The binder, an antibody Fv, covers a patch of strands and loops on the prevent-host-death protein of a Gemmatimonadota bacterium. The patch mixes hydrophobic and charged side chains with exposed backbone.

Target sequence: MAIRWASDRMNQLERAALERKRVVVERRGAEFVVVALAVRAGARGDVLVGRLPMTGEAMEFALAELDAVSILD

Starting binder: VH: QVQLQQSRAELARPGASVKMSCKASGYTFTDSYIQWVKQRPGQALEWIGYIDPEDGDTKNNQKFKDKATLTADKSSSTAYMQLSSLTSDDSAVYYCAREGKTRGYWGQGTTLTVSS VL: DIVLTQSPAILSVTPGDSVSLSCRASQSIYSALHWYQQRSHESPRLLITYANKLASGIPSRFSGNGSGTDFTLNINSVETEDFGMYFCQQGLYPPYTFGGGTKLEIK

Structure prediction before any mutation:
């Protein structure tokens, strides 16, 4: 299922990053959980910047590559 | 090569405090959290907490909030755990670990024996 | 706290058997489940991250599956070096708890 990145969906994700919420993403059938840190512009479109919750290792996701996003409370 | 070298075994009396160390080498110390884990003989692993070596921020298991204090020294690439008000229940092997998405590194463990 | 329940507690097998170890979470942890091996008198060793991602240097006979609350570690054709303890850990919310472990022992 492709994600449509309309402005209210983008605002929700940016708010999740400001609040340091956990976000579950699916990319090419693989699921990841990160603490959202920022949404920023990249060379090939917008990027979700996050950290793995337990380890603190940084991860980034091109929004165009995501099949699903769920923001956790 | 990545290595976490822990301090030597400790023998302590009830009521005392001990401070053990975990020296990291072979990677950038501030790139990930240092975990601390307790394991009593023949038992499961128990998560104590972690420290972010970049800014010293910690997350502690509430069970260990008044027992374990986590610190780090960036200049020596060393994480520390202090255990206070020791009882026999604190006798265990304590591990430090640096976990990542694709690789995990664990220290060799520090054995603490608390005896009266 | 999120409780992880591992079963069975003890699994007795002959080298060459294929086995599955279970870890069940008390609430959904999505894919934030990690597997460790601990041989006698050794530190734990990371096998699998995020339910199904094989850690670097781990033999392909190990695999993981599951999402949500039910997770499985598979060992295809157990080798003698595989005997020992296996633990799961959840990485979603602190405290990042471990399961009670499964002992894999020679029959």
């Amino acid at each position: 299922m492709a994600i449509r990145w309309a402005s209210d969906r983008m605002n929700q994700l940016e708010r999740a990053a400001l609040e340091r919420k956990r976000v579950v993403v699916e990319r090419r059938g693989a699921e990841f959980v990160v603490v959202a840190l920022a949404v920023r512009a990249g060379a090939r479109g917008d990027v979700l910047v996050g950290r793995l919750p337990m380890t603190g290792e940084a991860m980034e996701f091109a929004l165009a590559e995501l099949d699903a996003v769920s923001i956790l409370d | 090569q990545v290595q976490l070298q822990q301090s030597r075994a400790e023998l302590a009396r009830p009521g005392a405090s001990v401070k053990m160390s975990c020296k990291a080498s072979g990677y950038t110390f501030t790139d990930s959290y240092i975990q601390w884990v307790k394991q009593r003989p023949g038992q499961a692993l128990e998560w104590i907490g972690y420290i972010d070596p970049e800014d010293g921020d910690t997350k502690n298991n509430q069970k260990f909030k008044d027992k374990a204090t986590l610190t780090a020294d960036k200049s020596s690439s060393t994480a520390y755990m202090q255990l206070s008000s020791l009882t026999s229940d604190d006798s265990a092997v304590y591990y430090c670990a640096r976990e990542g998405k694709t690789r995990g590194y664990w220290g060799q463990g520090t054995t603490l024996t608390v005896s009266s | 706290d999120i409780v992880l329940t591992q079963s069975p507690a003890i699994l007795s097998v002959t080298p060459g058997d294929s086995v599955s170890l279970s870890c069940r979470a008390s609430q959904s942890i999505y894919s934030a489940l990690h597997w460790y091996q601990q041989r006698s008198h050794e530190s734990p060793r990371l096998l699998i991250t995020y339910a199904n991602k094989l850690a670097s240097g781990i033999p392909s006979r190990f695999s993981g599956n599951g999402s949500g609350t039910d997770f499985t570690l598979n060992i295809n054709s157990v080798e003698t070096e595989d005997f020992g303890m296996y633990f799961c850990q959840q990485g979603l919310y602190p405290p990042y708890t471990f399961g009670g472990g499964t002992k894999l022992e020679i029959k």

Every structure and binding effect here is a computer prediction, not a measurement. Numbering runs sequentially along each chain, not by an antibody scheme. Binder residues are marked heavy-chain or light-chain; unmarked numbered residues are the target's.

## Step 1: Two tyrosines

Q: Does light-chain Tyr30Gly + Tyr96Asp strengthen the binder's hold?

A: No, predicted binding gets far weaker. Light-chain Tyr30 lies against target Val24 and Leu72, while light-chain Tyr96 touches Met54 and hydrogen-bonds to Arg22 and the Pro53 backbone. The variant cannot be placed reliably, perhaps because neither replacement covers hydrophobic surface as a ring does. The start remains the working design.

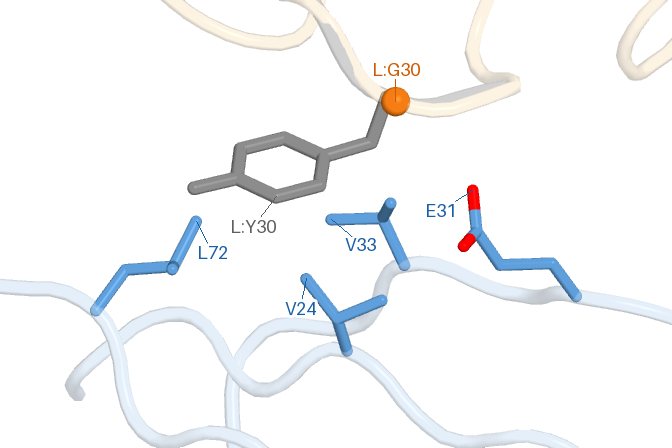
Light-chain Tyr30Gly is overlaid on the earlier pose near target Val24 and Leu72, with the old side chain gray, the new orange and target residues blue. Each close-up shows one of several predicted models, with close polar atoms joined by dashes; some don't hold up in repeat predictions, and the text doesn't count them.

## Step 2: Alanine and isoleucine

Q: Might heavy-chain Tyr33Ala + light-chain Leu92Ile make a weaker binder?

A: Yes, a far weaker one is predicted. Heavy-chain Tyr33 covers target Met54, Thr55 and Gly56 and pairs backbones with Thr55; light-chain Leu92 hydrogen-bonds through its backbone to Arg22. No dependable pose emerges, and either substitution could be responsible. Both are dropped.

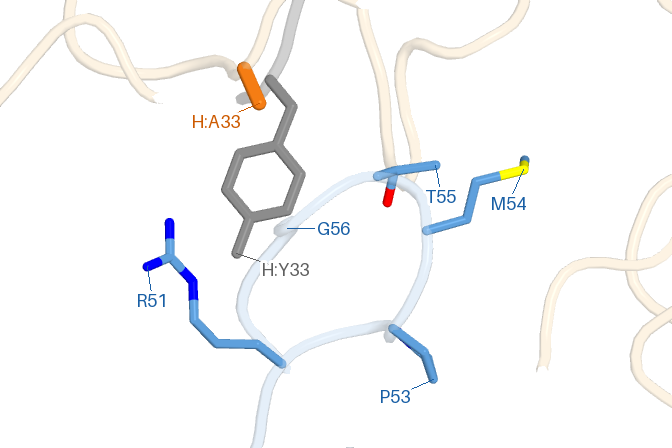
Heavy-chain Tyr33Ala is overlaid on the earlier pose beside target Met54, Thr55 and Gly56.

## Step 3: Both third loops

Q: Does heavy-chain Glu99Gly + light-chain Tyr96Thr gain or lose affinity?

A: It loses a great deal of predicted affinity and is discarded. Heavy-chain Glu99 rests on target Thr55. The new pose is uncertain, but threonine is probably too short to span Arg22, Pro53 and Met54 as light-chain Tyr96 does.

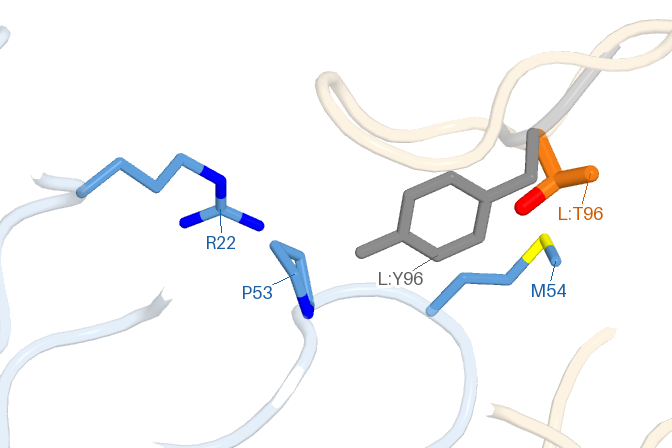
Light-chain Tyr96Thr is overlaid on the earlier pose beside target Arg22, Pro53 and Met54.

## Step 4: Around the methionine

Q: Is light-chain His34Val + Gly91Tyr at least as good as the working design?

A: Yes, it is predicted to match it. The valine only grazes target Met54, which the histidine packs against, but the tyrosine settles onto Pro53 and Met54, where glycine offers little. The changes may offset each other, and the working design stays.

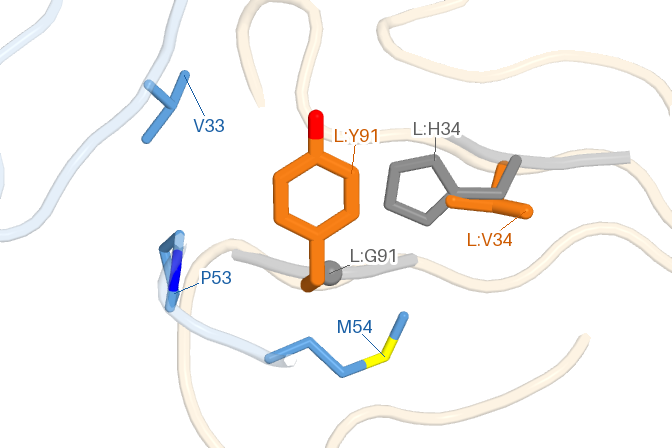
Light-chain Gly91Tyr + His34Val is shown with target Pro53 and Met54.

## Step 5: Moving a charge

Q: What does heavy-chain Glu99Leu + Thr102Asp do to affinity?

A: It raises predicted affinity. The leucine only brushes target Met54 and Thr55, whereas the glutamate packs on Thr55, and heavy-chain position 102 has no lasting contact either way. These contacts do not explain the gain, though removing a partly buried charge might help. The pair enters the working design.

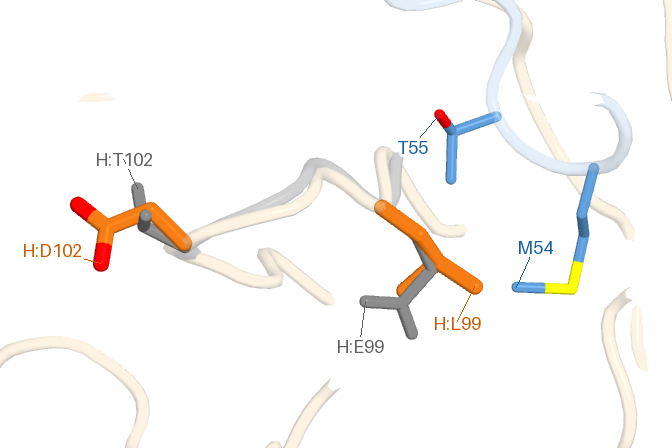
Heavy-chain Glu99Leu + Thr102Asp is shown with target Met54 and Thr55.

## Step 6: Isoleucine and glycine

Q: How would heavy-chain Tyr33Ile + light-chain Leu92Gly fare against the working design?

A: Likely far worse, with no trustworthy pose. Isoleucine lacks the flat face that heavy-chain Tyr33 lays over target Met54 through Gly56, and glycine removes the side chain with which light-chain Leu92 now touches Val33. Either could matter; neither is kept.

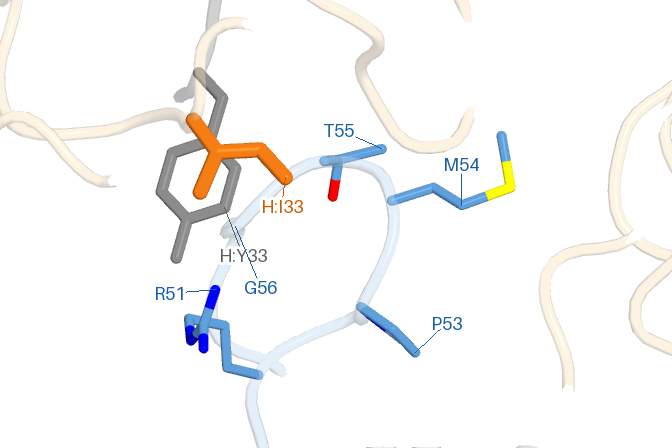
Heavy-chain Tyr33Ile is shown with target Met54, Thr55 and Gly56.

## Step 7: Relocating a ring

Q: Does light-chain Tyr30Leu + Gly91Phe tighten binding?

A: No, modelled binding is much weaker, and the pair is rejected. The leucine keeps target Val24 but loses Leu72, while the phenylalanine gains Met54. Light-chain contacts with the Glu31 backbone, Phe32 and Leu52 also disappear. Since a ring at light-chain 91 is tolerated in step 4, suspicion leans toward the leucine.

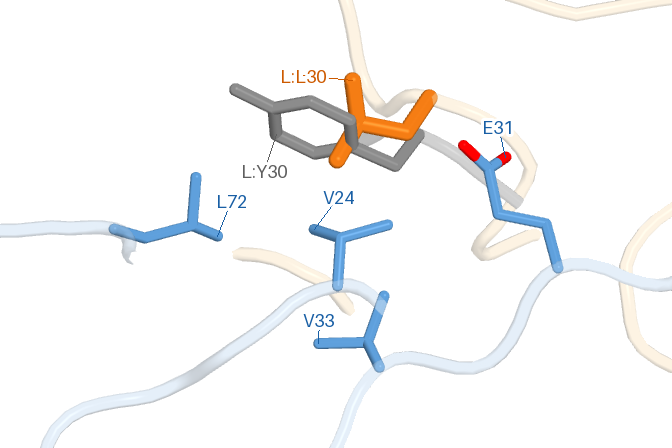
Light-chain Tyr30Leu is shown with target Val24 and Leu72.

## Step 8: The heavy-chain third loop

Q: Would heavy-chain Leu99Gly + Lys101Phe weaken the binder?

A: Not weaker, just about equivalent in the prediction. The phenylalanine gives up the lysine's salt bridge to target Glu57 and its Leu52 contact, but keeps Met59 and the backbone hydrogen bond to Glu57, and adds Phe32. The glycine, like the leucine, makes only glancing contact. The salt bridge thus seems replaceable, and the working design stands.

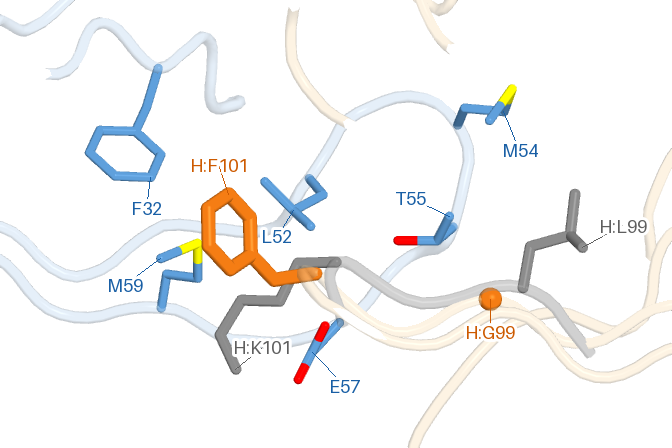
Heavy-chain Lys101Phe + Leu99Gly is shown with target Phe32, Leu52, Thr55, Glu57 and Met59.

## Step 9: First and second light-chain loops

Q: Is affinity gained or lost with light-chain Tyr30Leu + Tyr50Ala?

A: Predicted affinity is lost, so neither is adopted. The leucine merely skims target Val24, Val33 and Leu72. The alanine abandons light-chain Tyr50's packing on Phe32, Val33 and Leu52 and its hydrogen bond to the Val33 backbone. Smaller side chains plausibly leave this hydrophobic surface undercovered.

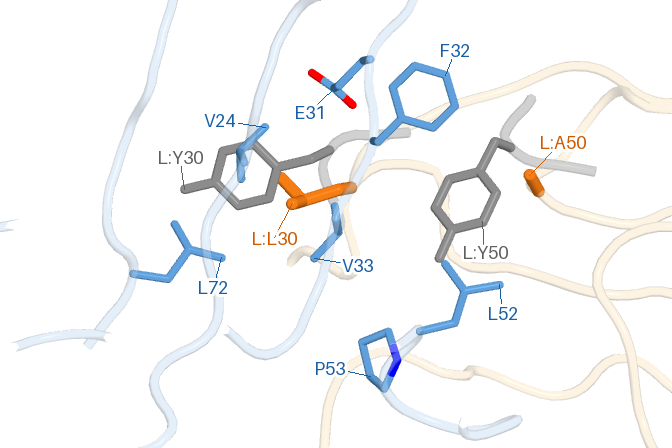
Light-chain Tyr30Leu + Tyr50Ala is shown with target Val24, Phe32, Val33, Leu52 and Leu72.

## Step 10: Aromatic to aliphatic

Q: Does light-chain Tyr93Leu + Tyr96Ile clear the bar set by the working design?

A: No, it is predicted to fall far short and is set aside. Both tyrosines engage target Arg22, light-chain Tyr93 by packing and light-chain Tyr96 by a hydrogen bond. No reliable pose remains, suggesting that hydrophobicity alone cannot replace their rings and hydroxyls.

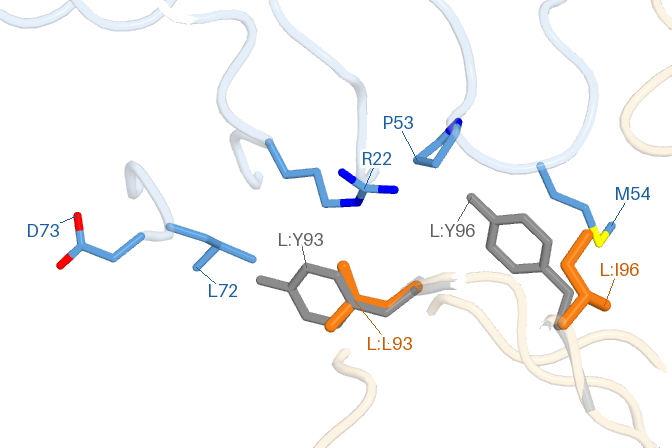
Light-chain Tyr96Ile + Tyr93Leu is overlaid on the earlier pose near target Arg22, Pro53 and Met54.

## Step 11: Small side chains

Q: What happens to affinity with heavy-chain Ser32Ala + light-chain Gly91Ser?

A: Predicted affinity hardly moves. The alanine, like the serine it replaces, scarcely reaches target Thr55. The new light-chain serine packs on Met54, but the extra contact brings no evident benefit. The working design is unchanged.

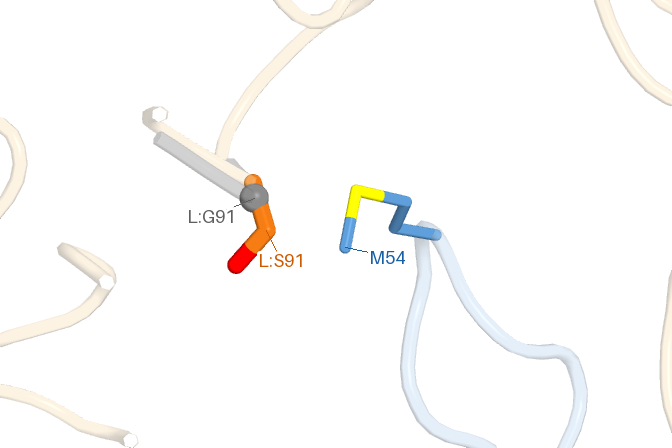
Light-chain Gly91Ser is shown with target Met54.

## Step 12: Two polar replacements

Q: Were the binder to carry light-chain Ser31Asn + Tyr96Thr, how would it do?

A: Likely far worse than the working design, which stays. Light-chain Ser31 hydrogen-bonds to both side chain and backbone of target Glu31, and no credible pose shows what asparagine does instead. The loss echoes step 3, which also removes light-chain Tyr96 from Arg22, Pro53 and Met54.

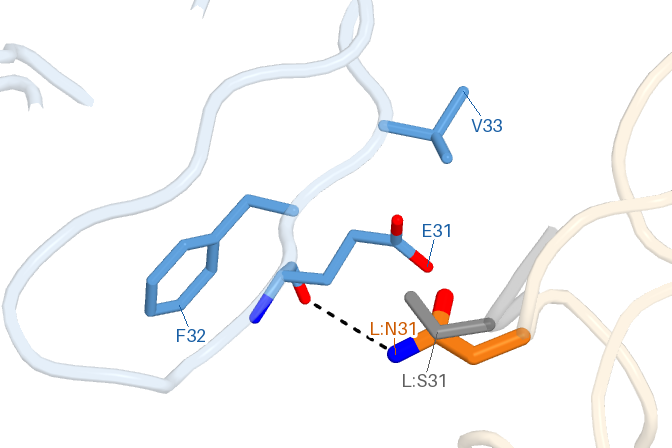
Light-chain Ser31Asn is shown with target Glu31, Phe32 and Val33.

## Step 13: Valine and glutamine

Q: Does heavy-chain Tyr50Val + light-chain Leu92Gln strengthen the grip?

A: No, computed binding weakens sharply, and the pair is dropped. Heavy-chain position 50 is marginal to target Met54 either way, and the glutamine preserves the Arg22 and Val33 contacts. These sites explain little, although light-chain Tyr30 slips off Leu72 and light-chain Ser31 loses hydrogen bonds to Glu31, hinting at a shifted loop.

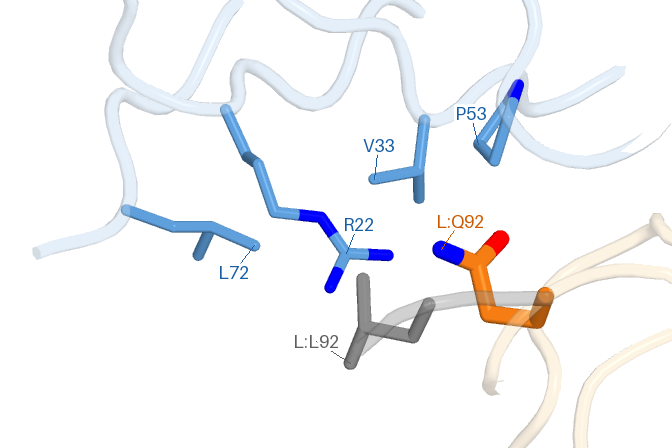
Light-chain Leu92Gln is shown with target Arg22 and Val33.

## Step 14: Histidine and isoleucine

Q: Is the heavy-chain Tyr33His + Leu99Ile variant a weaker binder?

A: No, it is predicted to be equivalent. The histidine keeps the tyrosine's packing on target Thr55 and Gly56 and its backbone pairing with Thr55, and hydrogen-bonds to the Met54 backbone. The isoleucine sits closer to Met54 and Thr55 than the leucine does. Another flat ring apparently serves here, but the working design stays.

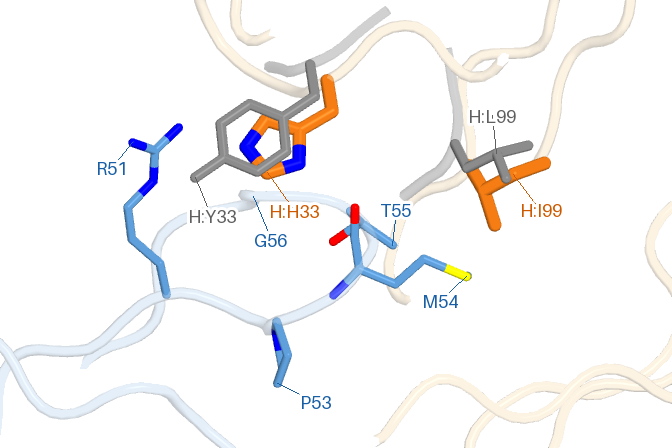
Heavy-chain Tyr33His + Leu99Ile is shown with target Met54, Thr55 and Gly56.

## Step 15: Phenylalanine and proline

Q: Does affinity rise or fall with heavy-chain Tyr33Phe + light-chain Leu92Pro?

A: Predicted affinity falls, and neither is retained. Both replacements keep the old contacts, and the phenylalanine adds target Arg51. However, light-chain Ser31 and light-chain Tyr50 lose hydrogen bonds to the backbones of Glu31 and Val33, respectively. Rigid proline may disturb its neighbours, though the missing hydroxyl could also contribute.

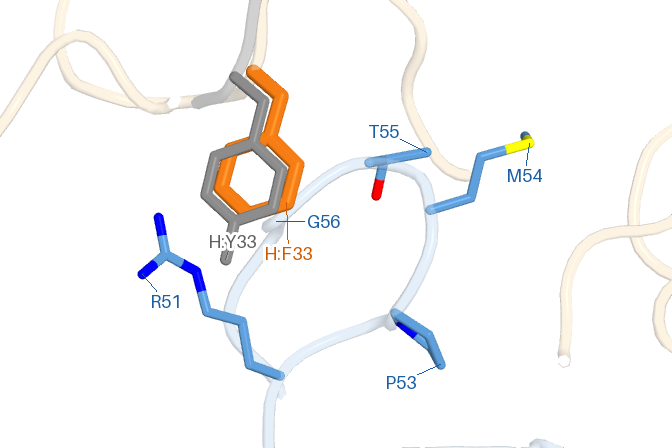
Heavy-chain Tyr33Phe is shown with target Arg51, Met54, Thr55 and Gly56.

## Step 16: A tyrosine changes loops

Q: Can light-chain Tyr30Asn + Leu92Tyr at least equal the working design?

A: No, it falls far short in the prediction and is rejected. The asparagine has only fleeting contact with target Val24, Glu31 and Val33. The new tyrosine takes over Leu72, but light-chain Tyr96 loses its hydrogen bond to Arg22. Covering Leu72 from elsewhere seems insufficient.

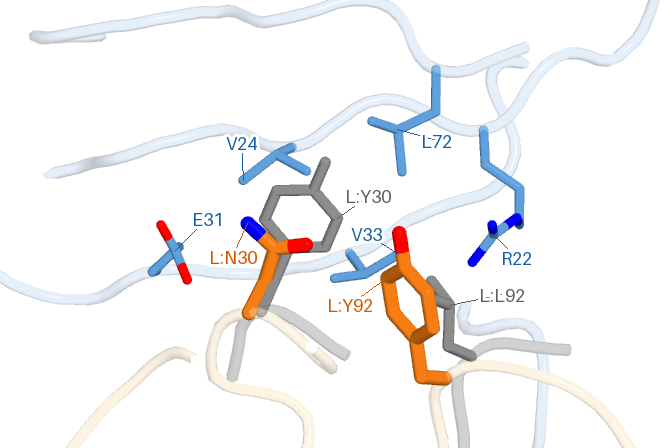
Light-chain Leu92Tyr + Tyr30Asn is shown with target Arg22, Val24, Val33 and Leu72.

## Step 17: Neighbours in the first light-chain loop

Q: How does light-chain Ser31Asn + Ala32Leu affect affinity?

A: It raises predicted affinity, and both join the working design. The alanine hardly reaches target Val33, whereas the leucine packs on Val33 and Pro53, and light-chain Tyr30 gains Val33 too. The asparagine retains only a hydrogen bond to the Glu31 backbone, and heavy-chain Lys101 loses its salt bridge to Glu57. Better hydrophobic filling plausibly outweighs the polar losses, though neither substitution is tested alone.

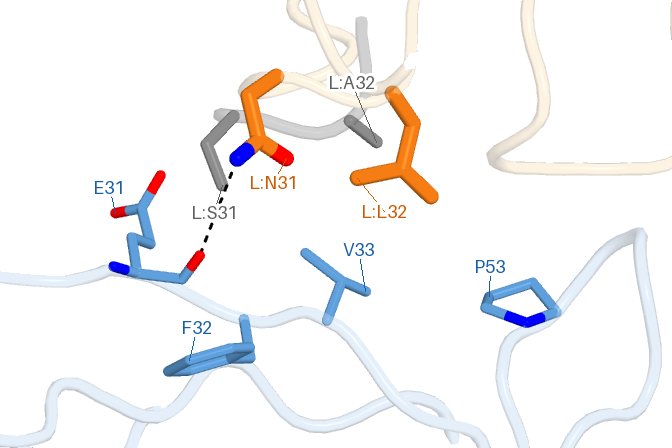
Light-chain Ser31Asn + Ala32Leu is shown with target Glu31, Val33 and Pro53.

## Step 18: Two positive charges

Q: How would the binder fare with heavy-chain Ser32Arg + Gly100Lys?

A: Likely far worse, and the pair is not kept. The serine has no stable contact, and the glycine just brushes target Thr55 and Glu57. The variant binds in a different modelled pose, with the arginine on Arg28 and Gly29 and the lysine on Ala30 and Glu31. These long, charged side chains may not fit the original arrangement.

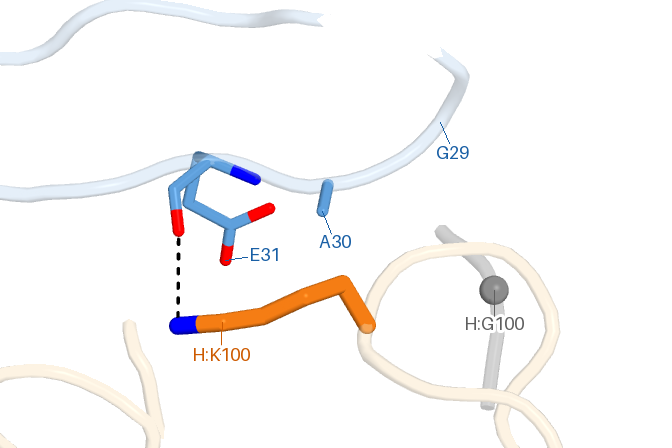
Heavy-chain Gly100Lys is shown near target Gly29, Ala30 and Glu31, with the old binder overlaid on the new pose.

The best design overall comes from step 17 and carries heavy-chain Glu99Leu + Thr102Asp and light-chain Ser31Asn + Ala32Leu. It is predicted to bind far better than the start, with a confidently modelled interface.

Final binder: VH: QVQLQQSRAELARPGASVKMSCKASGYTFTDSYIQWVKQRPGQALEWIGYIDPEDGDTKNNQKFKDKATLTADKSSSTAYMQLSSLTSDDSAVYYCARLGKDRGYWGQGTTLTVSS VL: DIVLTQSPAILSVTPGDSVSLSCRASQSIYNLLHWYQQRSHESPRLLITYANKLASGIPSRFSGNGSGTDFTLNINSVETEDFGMYFCQQGLYPPYTFGGGTKLEIK

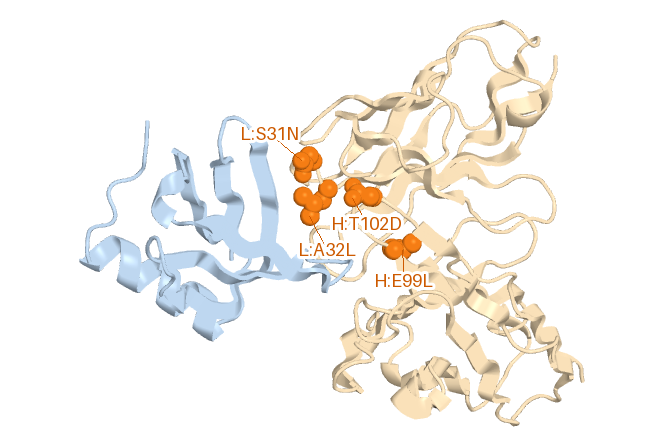
The final complex shows the target in pale blue, the binder in pale orange and side chains differing from the start as orange spheres.

What, then, does this target want? The predictions favor enclosing its Pro53 to Gly56 stretch with rings and backbone-directed hydrogen bonds. That means tyrosine at light-chain 96, which also holds Arg22, and tyrosine or histidine at heavy-chain 33. Heavy-chain Gln35 and light-chain Gln89 also meet Met54, but are never varied. Heavy-chain 99 does well uncharged, and heavy-chain 101 seems to need its backbone bond to Glu57 more than its charge.

Over Val24, Val33, Leu52 and Leu72, the predictions favor bulky hydrophobic cover: tyrosines at light-chain 30 and 50, and leucine at light-chain 32 beside an asparagine bonded to the Glu31 backbone. They also favor keeping light-chain Leu92 and light-chain Tyr93 by Arg22. They disfavor shrinking these light-chain tyrosines, replacing light-chain Leu92, or adding long positive side chains at heavy-chain 32 and 100 together. Because every step pairs two substitutions, each single-position preference remains an inference.